The starting design was a 70-residue, three-helix minibinder that laid its first and third helices against a carrier domain-containing protein from Pseudomonadota. All structures here were predicted, and every verdict on binding came from scoring those modelled interfaces, not from measurement.

Target sequence: MDISEITERTQKVLGEVGALGVAIETVGENDDLYEAGLTSRASVNVMLALEDEFDIEFPDDMLNRHMFQSISSIRDGISTILEEDS

Starting binder: PSEKEKDERHLIESTEALLEMLDKKTGGKNGELIAEMEERLESAIGAENIEDRIKYLRELIRDLKRALRQ

Computed backbone of the complex, before any changes:
Amino acid sequence: MDISEITERTQKVLGEVGALGVAIETVGENDDLYEAGLTSRASVNVMLALEDEFDIEFPDDMLNRHMFQSISSIRDGISTILEEDS
Amino acid sequence: PSEKEKDERHLIESTEALLEMLDKKTGGKNGELIAEMEERLESAIGAENIEDRIKYLRELIRDLKRALRQ
């Protein structure tokens, strides 16, 4: 799965469950998601939805505030996990 | 606040959200499990140094996440 597909599916999940209050298409790849409206509760919903979307389990050391800081940070974390499975 | 303090706060809030979700999923019928997880949260927050608090919170989040999926 390439980076472009991971990014698109991450954006889909954020738009569906992130509760950002803005259209996900208006959020830049490196924009701070917490400033865009992401709450800690929503980040948990996003994390769980991403695990279902990609059929992965985030390891304990990825469960930090920084991982959900931006679309790019989420994409990079998922890409790392998927590369390890390949 | 430091990056570790921001991480700790995020982990505490995430834990509280997961506990609420678990209690809701069980319809309040597994109060013993919820009480056990709440006791673990109190113990994690009570740890003397921030590195231990973060470690214990991450372990608790892992266990809550897995409990939700059973």

On binder helix 1, D7 and H10 met the target's N64/R65 region, E13, A17 and E20 covered target S40 and R41, and L18 and M21 rested on target V44 and L48. Helix 3 presented the basic residues R58, R62, K65, R66 and R69 to an acidic stretch formed by target E51, D52, E57 and D60. All mutations below are in the binder, and each variant was built from and compared with the reference, meaning the best design up to that point.

K65R, in helix 3, was predicted to bind more weakly. The lysine lay against target M47, L48 and E51, salt-bridging E51 and hydrogen-bonding to the F58 backbone. Arginine kept those polar links but leaned toward target L63, while binder R69 traded its bonds to target L48 and D52 for a bridge to E57. The bulkier head group may have fitted poorly here.

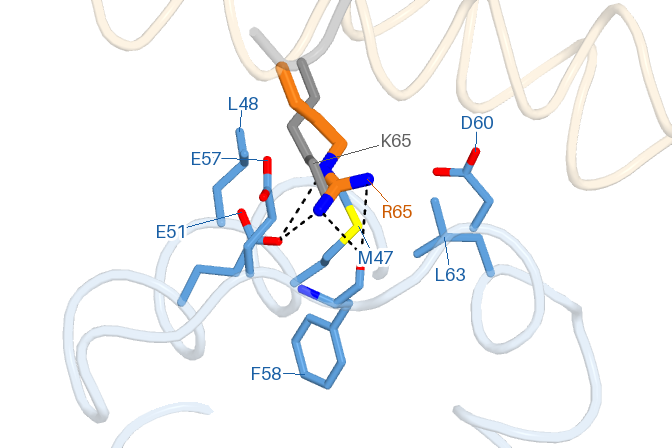
K65R beside target M47, E51, F58 and L63, with the old side chain in gray, the new one in orange and target residues in blue. Here and below, any dashes link polar atoms that lie close in one sampled model; some don't hold up in repeat predictions, and the text doesn't count them.

R66K was expected to make little difference. The shorter lysine lost the salt bridge to target E57 and found no lasting partner, which suggests that this ion pair was dispensable.

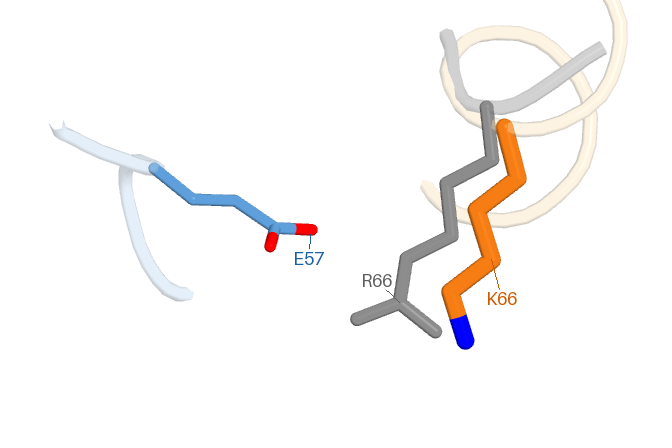
R66K with target E57.

Pairing E20R with M21L in helix 1 also left predicted binding about the same. Position 20 went from a salt bridge with target R41 to a like charge beside it, and L21 only grazed the surface around target L48, where methionine had rested. Binder A17 gained contact with target V44, perhaps offsetting those losses.

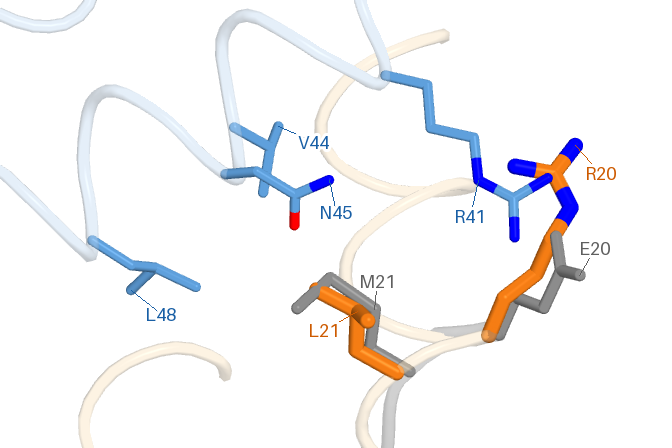
E20R and M21L near target R41, V44, N45 and L48.

K6V, early in helix 1, was expected neither to help nor to hurt. Valine settled against target R65, which lysine had only brushed, but the closer contact apparently added little.

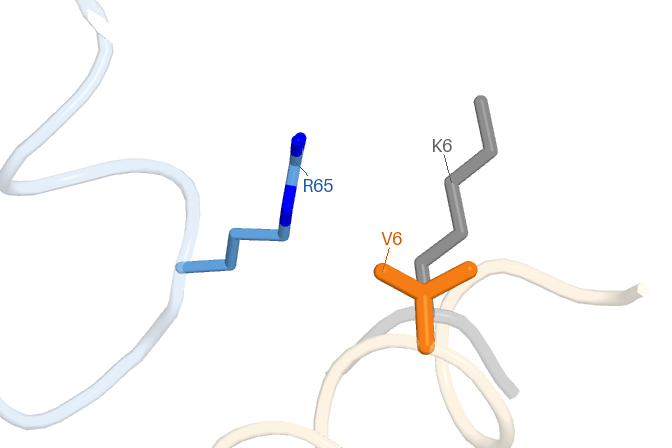
K6V next to target R65.

With L11F, predicted binding again stayed level. The ring reached target loop residues L63 and N64, where leucine had hardly touched L63. However, binder H10 slipped off target N64 and binder K65 off target L48, so gains and losses may have cancelled.

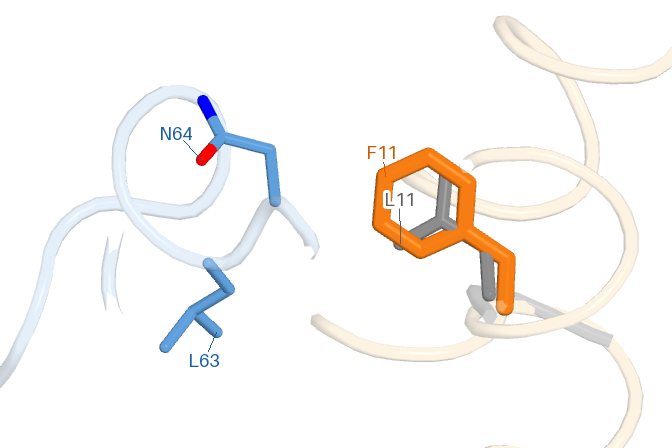
L11F facing target L63 and N64.

The combination of H10K and R69Q was expected to hurt badly. K10 hydrogen-bonded to target S43 but left N64, and binder D7 lost its bond to the target R65 backbone. Near the end of helix 3, glutamine gave up arginine's salt bridges to target E51 and D52 and its bond to the L48 backbone. Removing a positive charge from that acidic patch was a plausible cause, though the mutations were not separated.

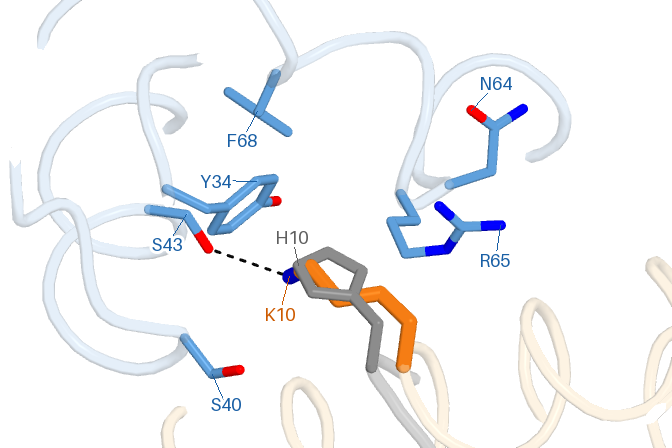
H10K among target S40, S43, N64 and R65.

A variant carrying L11I and R69E was predicted to bind more weakly. Isoleucine skimmed target L63 much as leucine had. E69 replaced arginine's network with a negative charge near target E51, so repulsion seemed the likelier explanation, although L11I could have contributed.

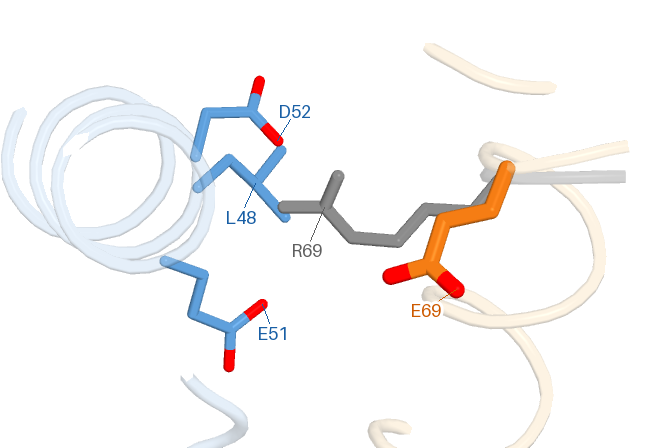
R69E near target L48, E51 and D52.

L18E, in helix 1, was predicted to bind far more weakly. Both side chains lay against target V44, so the contact survived while its chemistry changed. A carboxylate pressed against a nonpolar surface sheds water without gaining a partner, which probably explained the cost.

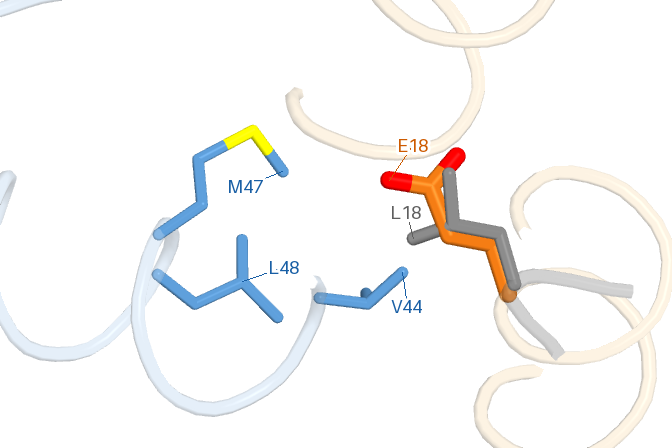
L18E with target V44, M47 and L48.

M21L together with R58Q was expected to help. R58 had simply leaned on target D60, whereas glutamine kept that contact and hydrogen-bonded to the backbones of target D60 and L63. An amide suits exposed backbone because it can both donate and accept hydrogen bonds. L21 again touched the target only lightly, and binder A17 again reached target V44. The new bonds were an attractive explanation, but neither mutation was tested alone. Both were carried forward in the new reference.

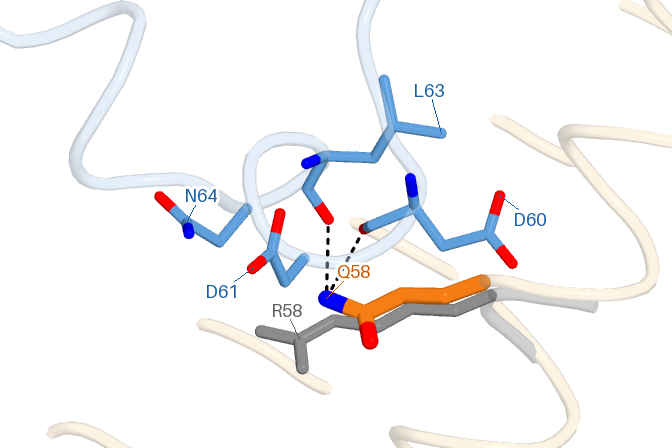
R58Q beside target D60, D61, L63 and N64.

On that background, R66H left predicted binding essentially unchanged and was not kept. Histidine replaced the salt bridge to target E57 with a hydrogen bond and close packing, another sign of a tolerant position.

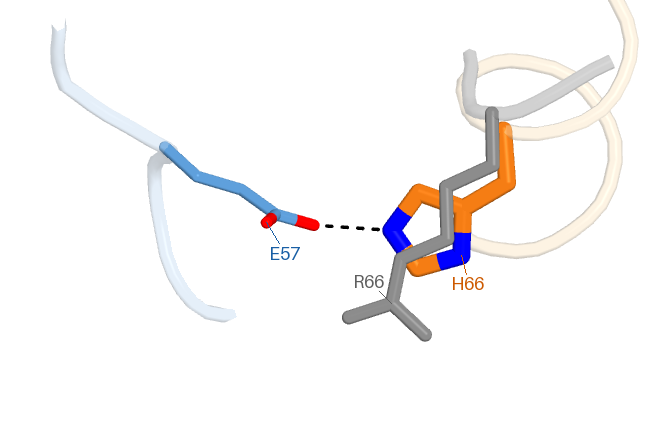
R66H with target E57.

R62Y, in helix 3, was predicted to bind more tightly. Arginine had engaged only target D60, while tyrosine spread across target E57, P59, D60 and L63, and binder K65 gained a salt bridge to E57. Broad contact between the ring and this loop apparently outweighed losing the D60 salt bridge, losing binder Q58's hold on D60, and having binder E59 near that same acid. Y62 joined L21 and Q58 in the reference.

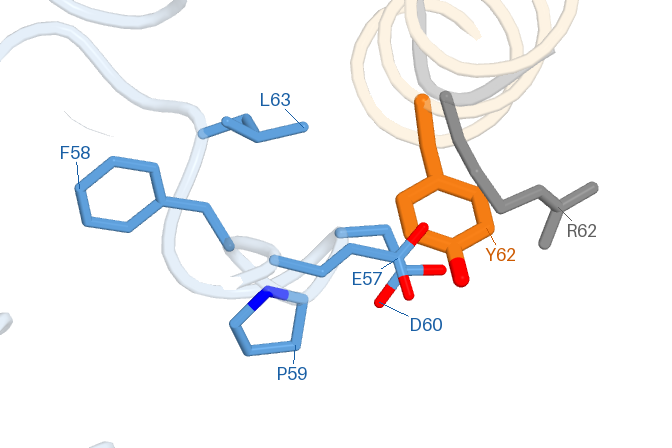
R62Y against target E57, F58, P59, D60 and L63.

Introducing S14Q and K65R together was expected to hurt a great deal. In helix 1, Q14 hydrogen-bonded to target S43 and rested on V44, both of which serine had scarcely reached. Arginine at 65 lost the bridge to target E57, binder Y62 also left E57, and binder D7 and Q58 lost their bonds to the target backbone. This variant alone could not divide the blame.

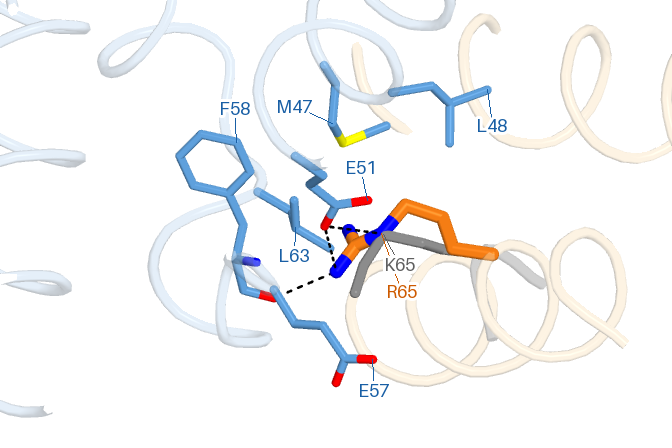
K65R among target M47, L48, E51, E57, F58 and L63.

S43A, in the binder's second helix, had no appreciable predicted effect. Neither serine nor alanine made sustained contact with the target, and binder H10's loss of contact with target N64 seemed to matter little.

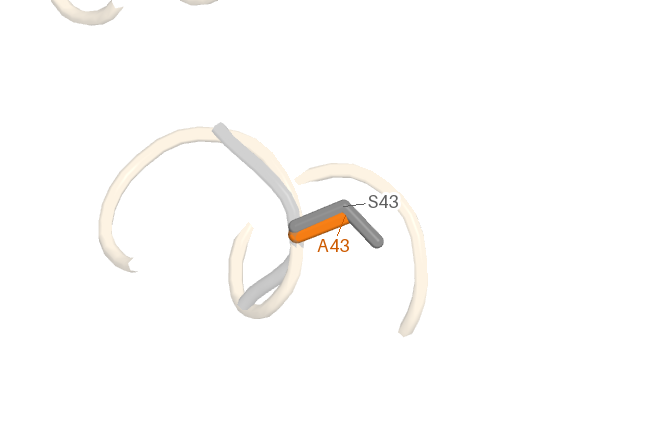
Binder S43A, with no target residue close enough to draw.

K65R by itself, now in the Y62 reference, was predicted to bind much more weakly. Arginine again moved onto target L63 and lacked the E57 bridge, while binder Y62 lost target P59 and L63. The two side chains may have competed for the same loop surface, which would explain a larger penalty than in the starting design.

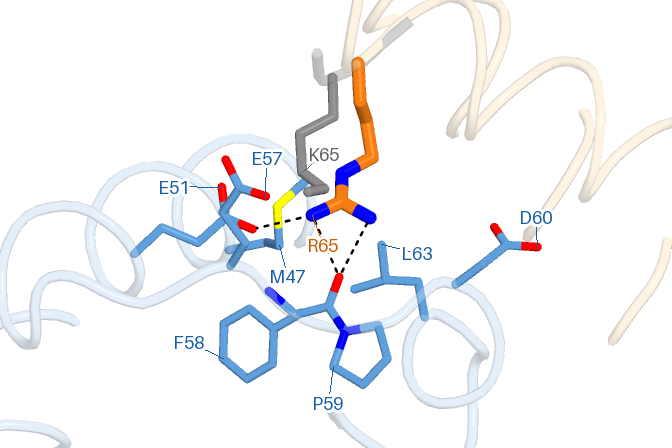
K65R near target M47, E51, E57, F58, P59 and L63.

Combining Y62R with K65R also gave far weaker predicted binding. Position 62 recovered its salt bridge to target D60 but surrendered the wider loop contact, and arginine at 65 still missed target E57. Competition with tyrosine was therefore unlikely to be the whole problem with K65R.

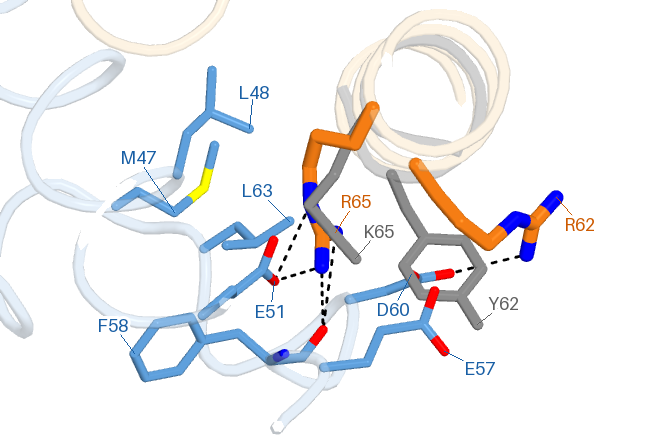
Y62R and K65R with target M47, E51, E57, F58, D60 and L63.

E48A plus Y62R was expected to hurt. Binder position 48, in a loop, had no stable target contact in either form. R62 and binder Q58 regained their bonds to target D60, but the ring's coverage disappeared, as did binder K65's bridge to target E57. That pointed to the reversion as the probable cause.

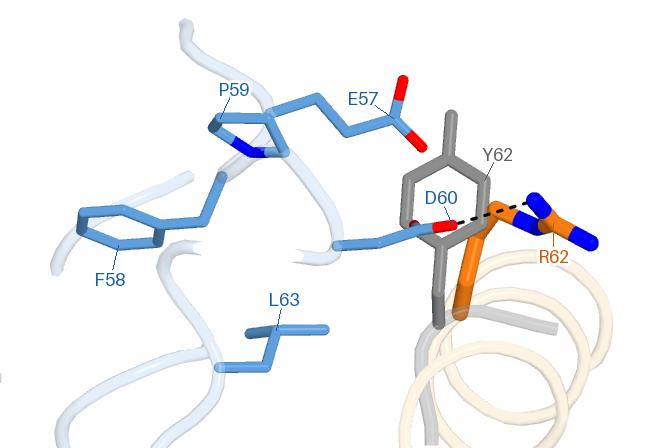
Y62R beside target E57, F58, P59, D60 and L63.

E32G with Y62R was likewise predicted to bind more weakly. Position 32, in binder helix 2, did not engage the target before or after, and the same interface changes followed around position 62. Glycine can destabilize a helix, but the repeated pattern suggested that losing tyrosine mattered more.

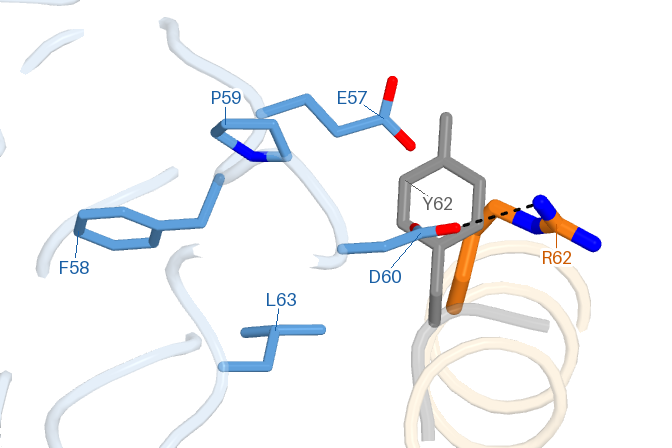
Y62R in the E32G variant, with target E57, F58, P59, D60 and L63.

The best design overall carried M21L, R58Q and R62Y. It was predicted to bind far more tightly than the start, with a confidently modelled interface.

Final binder: PSEKEKDERHLIESTEALLELLDKKTGGKNGELIAEMEERLESAIGAENIEDRIKYLQELIYDLKRALRQ

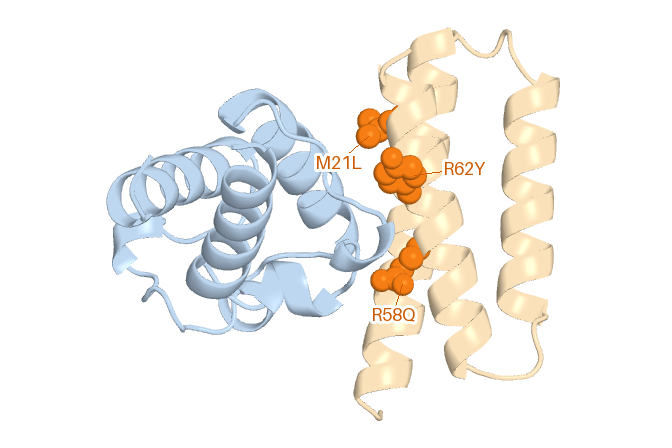
The final complex, with the target in pale blue, the binder in pale orange and the M21L, R58Q and R62Y side chains as orange spheres.

For this target, the predictions favored a binder that covered the E57 to L63 stretch with packing and backbone hydrogen bonds as well as complementary charge. On helix 3, that meant tyrosine at 62, probably glutamine at 58, and lysine at 65, which lay across target M47, bridged E51 and E57, and bonded to the F58 backbone. Arginine at 69 appeared to suit target E51 and D52, although it was only changed alongside other mutations. On helix 1, the preference was for nonpolar leucine at 18 against target V44, while binder positions 6 and 11, like 66 on helix 3, tolerated substitution. The predictions argued against arginine at 65, an acid at 18, a return to arginine at 62 and, less certainly, any loss of positive charge at 69.